Designing a minibinder for a Thermofilum CDC48 N-terminal subdomain protein

The target is a protein from Thermofilum sp. that contains a CDC48 N-terminal subdomain, and the sequence used may be just one domain of it. The site takes in several strands, their neighboring loops and part of a helix.

The target sequence is: MTKPNYLYIDGSKDVPSSIIKLGESIMQKTGIKEGDAVKISINNKQTILWVRKSEDQNDAKANSNLLNLLLKEEKGIAKITKTTLKESKYVELKALGDSFVESILDTKRSLIFTPVVENGYIIIFTNKSNQPISFKVQKAHPSPSFITTTTKIFFS

The 85-residue starting binder is: MSRELTDAQRLNFKTALESALVPLNYRGRLPDDVVERAPEDALRIRVSDNAPEVRRAVRLVAAAMDLDFDGFDERDLSFRVRRRR

Predicted starting complex, target first:
Amino acid sequence: MTKPNYLYIDGSKDVPSSIIKLGESIMQKTGIKEGDAVKISINNKQTILWVRKSEDQNDAKANSNLLNLLLKEEKGIAKITKTTLKESKYVELKALGDSFVESILDTKRSLIFTPVVENGYIIIFTNKSNQPISFKVQKAHPSPSFITTTTKIFFS
Amino acid sequence: MSRELTDAQRLNFKTALESALVPLNYRGRLPDDVVERAPEDALRIRVSDNAPEVRRAVRLVAAAMDLDFDGFDERDLSFRVRRRR
């Protein structure tokens, strides 16, 4: 029941950064359903995404900026593991590369409902720029979880 | 006149909305252009019907993003949110 799946994932700028879109054929083959969460693992990097259905039956699509962060490419093969998420009590995030937190308040607002896994990666867009902010999830309690309005968020 | 919200704000709203719909158990389809910028510092959220799960998600995301929820417009089947004055 917990055997991992390997999927070829295409990047798209139109897929939200916390979503993976899967076609019906992919969902039937893997046992992953719309509404699930999945952990995406590539080498030693990981993220966690909500599953939404794609119109194309054979698609596996995720945000292209996210894939570039994980793979240094905008498409590739990843290990996919189904999981369940509880609400985050607290998370600690570290901005990566040349991205930076210009407004703590705007950044916290952009993180709402984002799934997180400890030592994983996430990307958000801010209100001040069309450029994403990449974060490493330094801590998440529980892990994995998703951010809500009650989550305590710390930036390191 | 009035400034439009930025494309980054539109994308953030779309991301939060689609993410919120998962724990709210909404199974309906949303178009790729579900969230559009609109005049007077507003966003338009295009839907196929006034589904309670989508309405709740829009209200939650609007509150989180410090936007006013303006309701549902039956003429074009959209929810509206707007920057507070």
């Amino acid at each position: 029941m917990t055997k991992p799946n390997y999927l070829y994932i295409d990047g798209s700028k139109d897929v939200p950064s916390s979503i993976i879109k899967l076609g019906e054929s992919i969902m039937q083959k893997t046992g992953i359903k719309e509404g699930d969460a999945v952990k995406i693992s590539i080498n030693n990097k990981q993220t966690i995404l909500w599953v939404r259905k794609s119109e194309d039956q054979n698609d596996a699509k995720a945000n292209s900026n996210l894939l570039n962060l994980l793979l240094k490419e905008e498409k590739g093969i990843a290990k996919i593991t189904k999981t369940t998420l509880k609400e985050s009590k607290y998370v600690e995030l570290k901005a990566l590369g040349d991205s930076f937190v210009e407004s703590i308040l705007d950044t916290k607002r952009s993180l709402i409902f984002t799934p997180v896994v400890e030592n994983g990666y996430i990307i958000i867009f801010t209100n001040k720029s069309n450029q994403p902010i990449s974060f490493k999830v330094q801590k998440a309690h529980p892990s994995p979880s998703f951010i809500t309005t009650t989550t305590k968020i710390f930036f390191s | 006149m009035s400034r439009e919200l930025t494309d980054a704000q539109r994308l953030n709203f779309k991301t939060a909305l689609e993410s919120a719909l998962v724990p709210l158990n909404y199974r309906g389809r949303l178009p790729d252009d579900v969230v559009e910028r609109a005049p007077e510092d507003a966003l338009r959220i295009r839907v196929s019907d006034n589904a309670p799960e989508v309405r709740r998600a829009v209200r939650l995301v609007a509150a989180a993003m410090d936007l006013d929820f303006d309701g549902f417009d039956e003429r074009d089947l959209s929810f509206r949110v707007r920057r507070r004055r």

All structures and outcomes here are computed, so they are plausible predictions that no experiment has checked. The starting binder, which the model cannot place on the target with confidence, is our first working design. Each mutation is made in the binder and judged against the working design of the moment.

How does the D33N variant stack up against the working design on binding? Roughly level, by prediction. Removing the charge from this binder loop leaves the placement as uncertain as before, so there are no contacts to interpret. Asp33 stays.

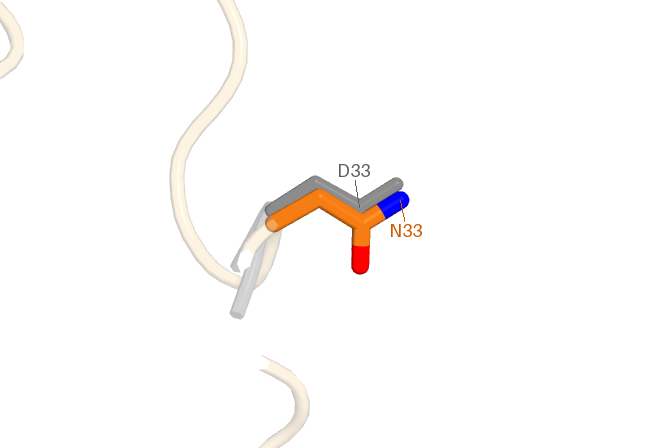
D33N, with no target residue near enough to draw; close-ups show old side chains in gray, new ones in orange and target residues in blue. Dashes in these pictures mark polar contacts in a single prediction; some don't hold up in repeat predictions, and the text doesn't count them.

Is L60K affinity-enhancing, affinity-reducing or neutral? Affinity-enhancing, the model says. The binder now settles into a definite pose, with Lys60, in its second helix, against the target's Phe113. Lysine's hydrocarbon stem can cover a ring while its charged tip stays in water. Leucine could cover a ring too, though, so the contact only partly explains the gain. L60K enters the working design.

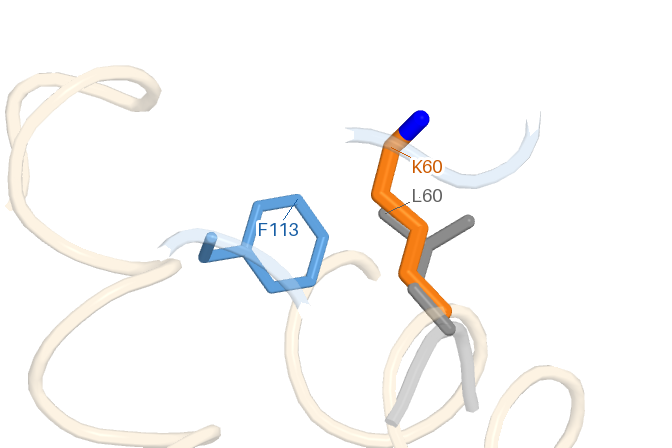
L60K beside the target's Phe113.

Does D66Y bring about stronger binding? No, predicted binding weakens greatly. Asp66, in a binder loop, forms a salt bridge with the target's Arg109. Tyrosine is bulky and uncharged, and the loss of that pairing may be why no reliable pose remains. We keep the aspartate.

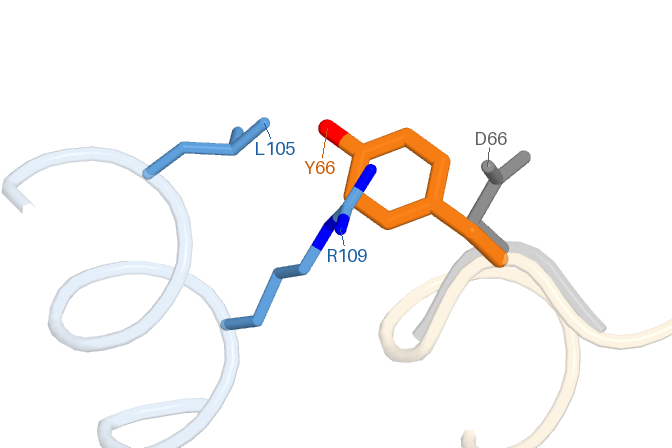
D66Y overlaid on the earlier pose, with the target's Leu105 and Arg109.

Would you expect V22M to help this binder engage the target? No, it should hinder engagement badly. Val22, in the binder's first helix, nestles against the target's Gly35, Trp50 and Arg52. With methionine the placement becomes uncertain, suggesting that this spot suits a compact side chain better than a long, flexible one. Val22 remains.

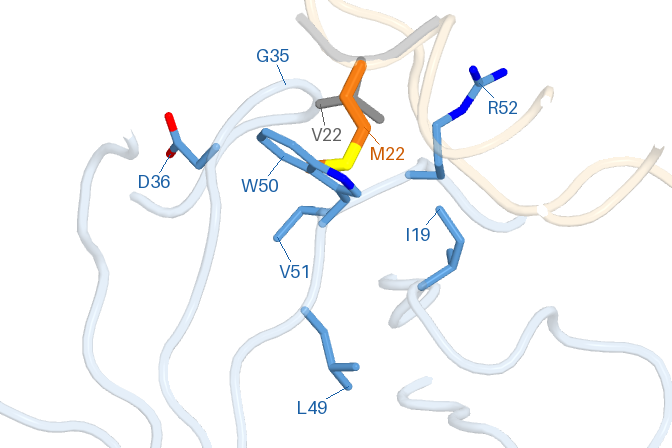
V22M overlaid on the earlier pose, with target residues including Gly35, Trp50 and Arg52.

How does Q9L + A16R + S19F + V61Y compare with the working design? It is predicted to fall far behind. In the binder's first helix, Gln9 touches the target's Asn127, Ala16 grazes its Ile112 and Phe113, and Ser19 hydrogen-bonds to its Ser18. Binder Ser19 and second-helix Val61 also both meet that Phe113. The variant has no dependable pose. Three larger side chains around one ring may crowd it, but no single mutation can be blamed, and all are dropped.

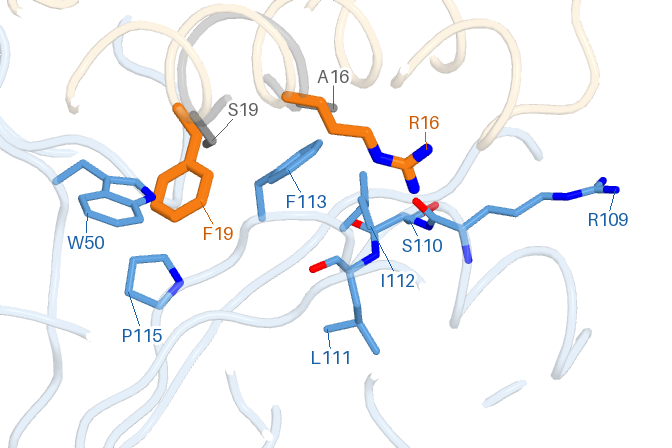
S19F and A16R overlaid on the earlier pose, with target residues including Trp50, Ile112 and Phe113.

Does R27Q raise affinity, lower it or leave it alone? It lowers computed affinity sharply. Arg27 reaches from a binder loop to lie along the target's Glu34 and hydrogen-bond to its backbone. Glutamine can donate hydrogen bonds too, but the pose becomes doubtful, perhaps because it lacks arginine's reach and charged, flat tip. Arg27 is retained.

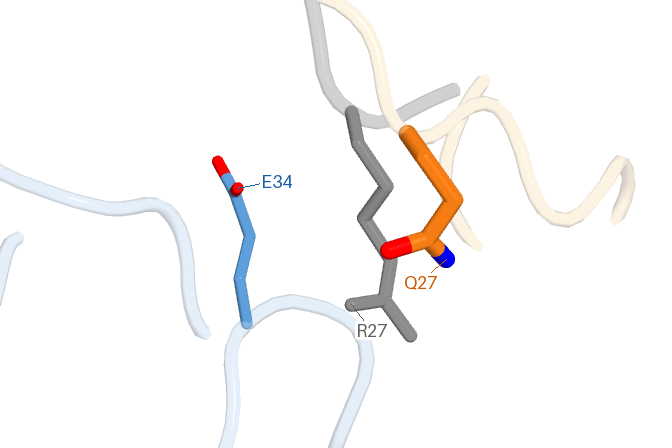
R27Q near the target's Glu34.

Does R29E make binding stronger? No, it weakens in the model. Arg29, in the same binder loop, makes a salt bridge with the target's Glu55. Reversing the charge puts acid opposite acid, a likely reason the binder can no longer be placed reliably. The mutation is discarded.

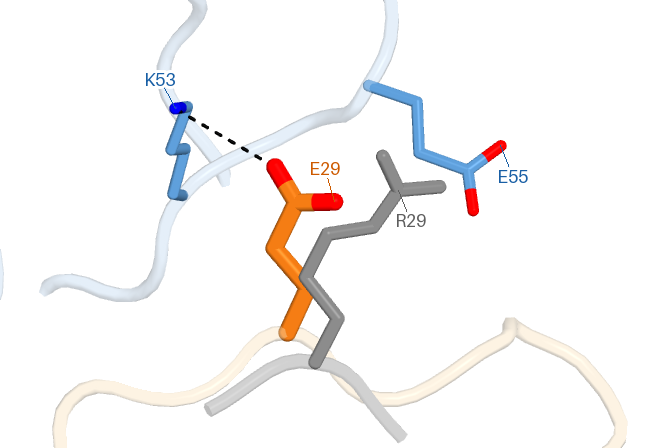
R29E with the target's Lys53 and Glu55.

Should A8T + E18M + A20L + L21Q help engagement? No, it is predicted to hinder it severely. All four sit in the binder's first helix, where Ala8 meets the target's Asn127, Glu18 its Pro16 and Ile19, and Ala20 its Phe113, while Leu21 just brushes its Arg52. No trustworthy pose survives. Enlarging two contacting alanines could push the helix away, but the four effects cannot be separated. None is kept.

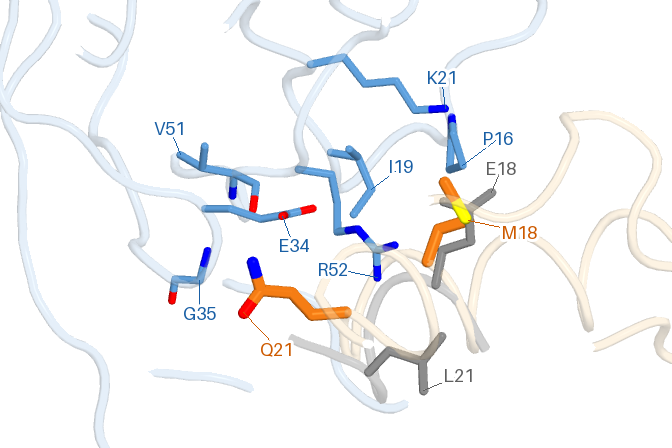
E18M and L21Q overlaid on the earlier pose, with target residues including Pro16, Ile19 and Arg52.

Where does N12S stand against the working design? Behind it in predicted binding. From the binder's first helix, Asn12 hydrogen-bonds to the target's Ser110 and Asn127. Serine is probably too short to link both, and the model becomes unsure of the pose. Asn12 stays.

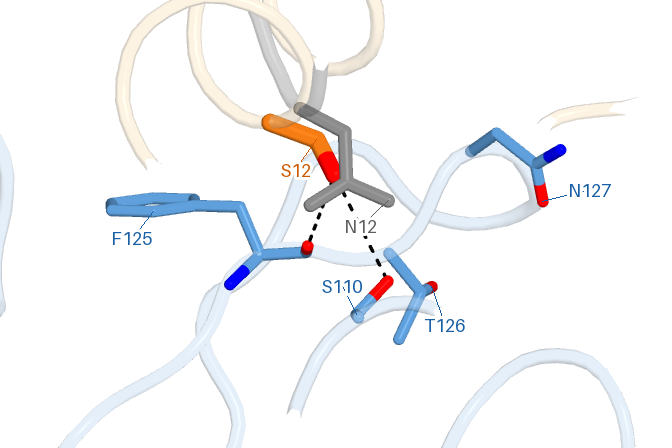
N12S with the target's Ser110, Phe125, Thr126 and Asn127.

How would you class the effect of S19G on affinity? As strongly reducing, by prediction. Glycine removes the side chain with which binder Ser19 touches the target's Phe113 and hydrogen-bonds to its Ser18, and the pose is no longer well defined. Lost packing and a floppier helix could both contribute. We keep the serine.

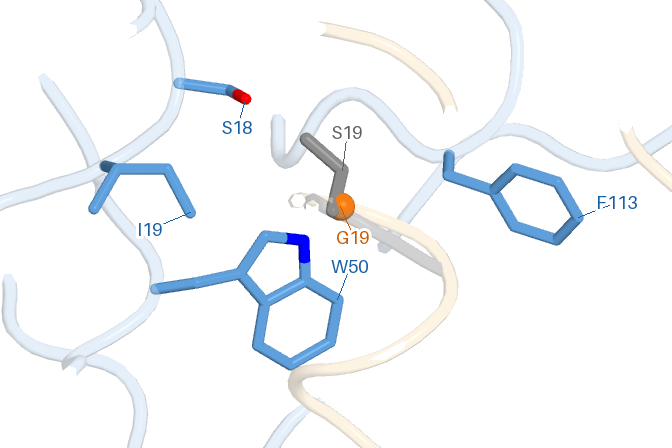
S19G overlaid on the earlier pose, with the target's Ser18, Ile19, Trp50 and Phe113.

Does A8G bring about stronger binding? Yes, much stronger binding is predicted. Where binder Ala8 rests on the target's Asn127, Gly8 lightly skims its Phe125, Thr126, Asn127 and Asn130. Binder Thr6 now lies against that Asn127, and binder Asp7 hydrogen-bonds to that Asn130, although the bond from binder Ser19 to target Ser18 goes. Removing a methyl seems to let the start of the helix settle closer to the target's loop. A8G joins L60K in the working design.

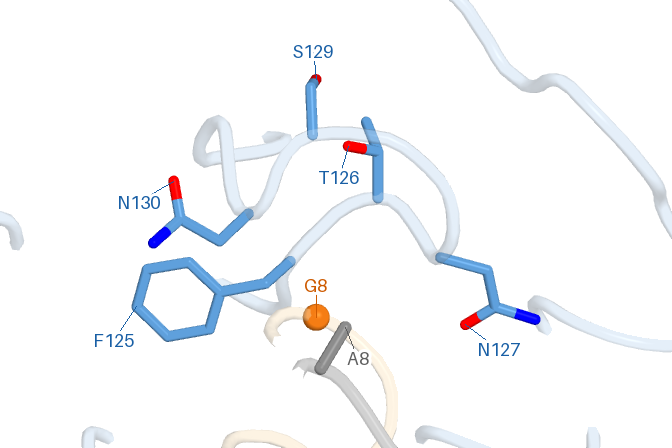
A8G with the target's Phe125, Thr126, Asn127, Ser129 and Asn130.

Would you expect A64V to help the binder engage? No, on its own it should hurt considerably. Ala64, in the binder's second helix, touches the target's Ile112. Valine keeps that contact, adds packing and a backbone hydrogen bond with the target's Arg109, and brings a few new polar contacts elsewhere. But binder Thr6 lets go of target Asn127, and binder Asp7 loses its bond to target Asn130. The local gain apparently comes with a costly shift of the whole binder, and the variant is set aside.

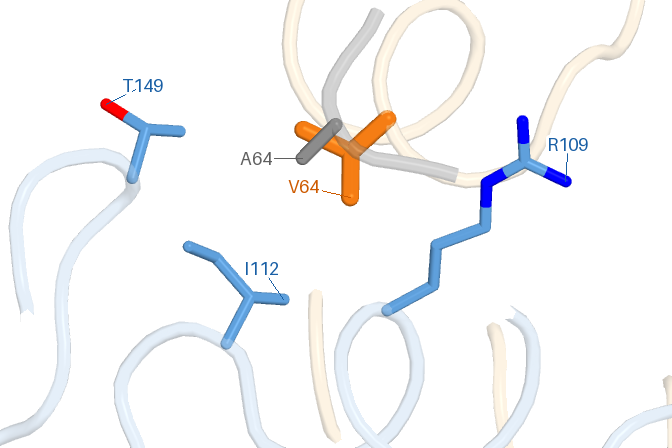
A64V with the target's Arg109, Ile112 and Thr149.

How does E18D stack up on binding? Far behind the working design, in the model. Binder Glu18 lays its stem across the target's Pro16 and Ile19 and now also forms a salt bridge with its Arg52. Aspartate has the same charge but is a carbon shorter, and it yields no convincing pose, so reach appears to matter. Glu18 stays.

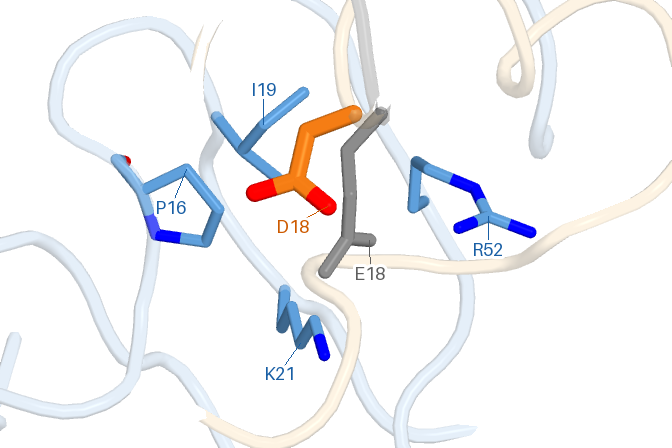
E18D overlaid on the earlier pose, with the target's Pro16, Ile19, Lys21 and Arg52.

Is T6S affinity-enhancing, affinity-reducing or neutral? Heavily affinity-reducing, as computed. Thr6, in the loop before the binder's first helix, hydrogen-bonds to the backbone of target Asn127 and leans on that residue and target Lys128. Serine keeps the bond but loses the packing. Some contacts appear elsewhere, yet binder Asp7 leaves target Asn130 and binder Leu11 leaves target Phe125. Threonine's methyl probably helps seat this end of the binder, and we keep it.

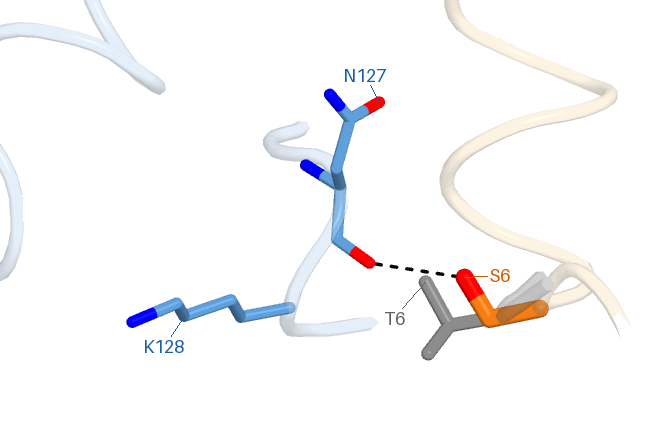
T6S with the target's Asn127 and Lys128.

Does E18G strengthen binding? No, predicted binding is much weaker. Glycine gives up both binder Glu18's contact with the target's Pro16 and Ile19 and its salt bridge to the target's Arg52, leaving the placement unresolved. Together with E18D, this suggests that the position needs length as well as charge. Glutamate again stays.

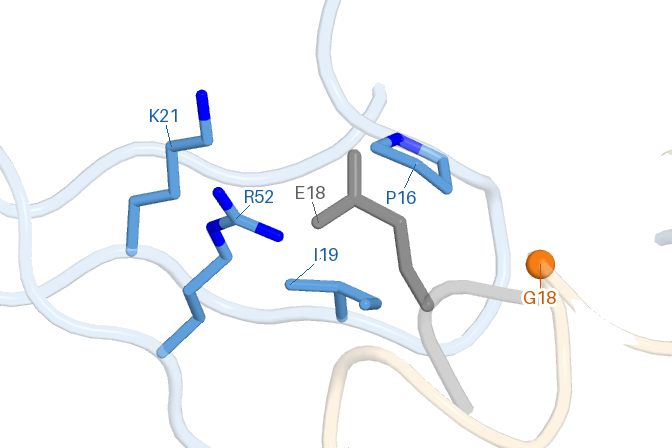
E18G with the target's Pro16, Ile19, Lys21 and Arg52.

Is R27K + R29K + L30I + A64R likely to help engagement? No, it should be a major hindrance. In the binder's loop, Arg27 bonds to the backbone of target Glu34, Arg29 currently pairs with that glutamate while touching target Lys53 and Glu55, and Leu30 grazes target Arg52. Binder Ala64 sits on target Ile112. The variant cannot be positioned with confidence. Lysine offers fewer hydrogen bonds than arginine, and Arg64 puts a large charged group by a nonpolar spot, but the cause is not isolated. All four are dropped.

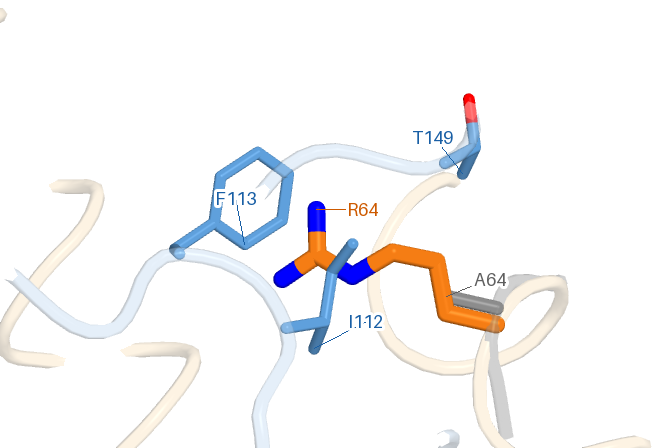
A64R overlaid on the earlier pose, with the target's Ile112, Phe113 and Thr149.

How does Q9D + P23I + A64V + M65F fare against the working design? It comes out ahead in predicted binding. In the binder's first helix, Asp9 touches the target's Asn127 more lightly than glutamine does, and Ile23 extends proline's contact with target Trp50 to Phe113 and Phe146. In the second, Val64 again adds target Arg109 to its contact with Ile112, and Phe65 replaces methionine against that arginine.

Elsewhere, binder Arg3 gains a salt bridge to target Asp106 and binder Thr15 bonds to the backbone of target Ser17, while binder Asp7 loses its bond to target Asn130 and binder Val61 leaves target Phe113. Fuller coverage of the aromatic rings is a plausible benefit, but no mutation can claim the credit alone. A64V, harmful by itself, is evidently tolerated in this company. All four are carried forward.

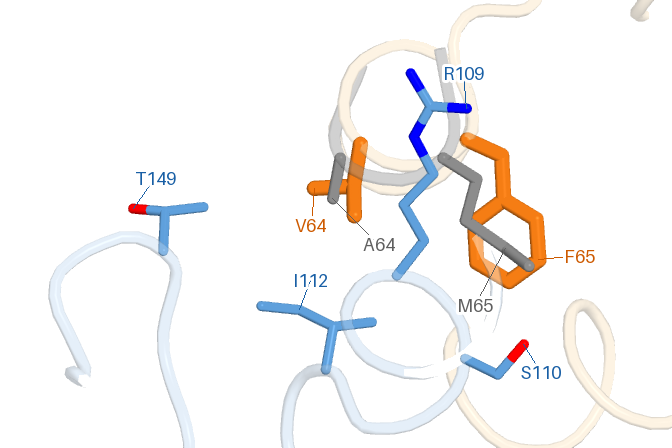
A64V and M65F with the target's Arg109, Ser110, Ile112 and Thr149.

The best design overall is therefore A8G + Q9D + P23I + L60K + A64V + M65F. It has a confidently modelled interface and is predicted to bind far better than the start.

Its sequence is: MSRELTDGDRLNFKTALESALVILNYRGRLPDDVVERAPEDALRIRVSDNAPEVRRAVRKVAAVFDLDFDGFDERDLSFRVRRRR

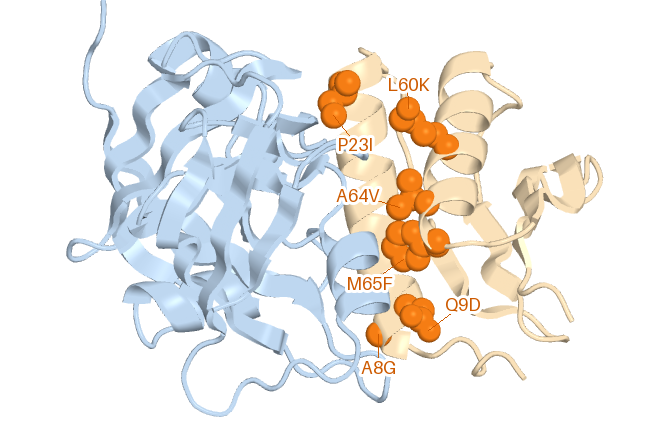
The final complex, with the target in pale blue, the binder in pale orange and side chains that differ from the start as orange spheres.

What does this target want from a binder? At the center, the predictions favor close packing over the target's Trp50, Phe113 and Phe146, supplied by the binder's compact Val22, small Ser19 and Ala20, nonpolar Ile23 and the stem of Lys60. At the target's Asn127 loop, they favor glycine at binder position 8 and threonine at 6, with Asn12 hydrogen-bonding nearby.

Around the edges, they favor matched charges with enough reach: binder Glu18 to target Arg52, binder Asp66 to target Arg109, and binder Arg27 and Arg29 toward target Glu34 and Glu55. They argue against shortening binder residues 6, 12 or 18, putting glycine at 19 or methionine at 22, and removing or reversing those paired charges. Valine at binder position 64 is supported only alongside its companion mutations, since extra contacts at one spot can cost contacts at another.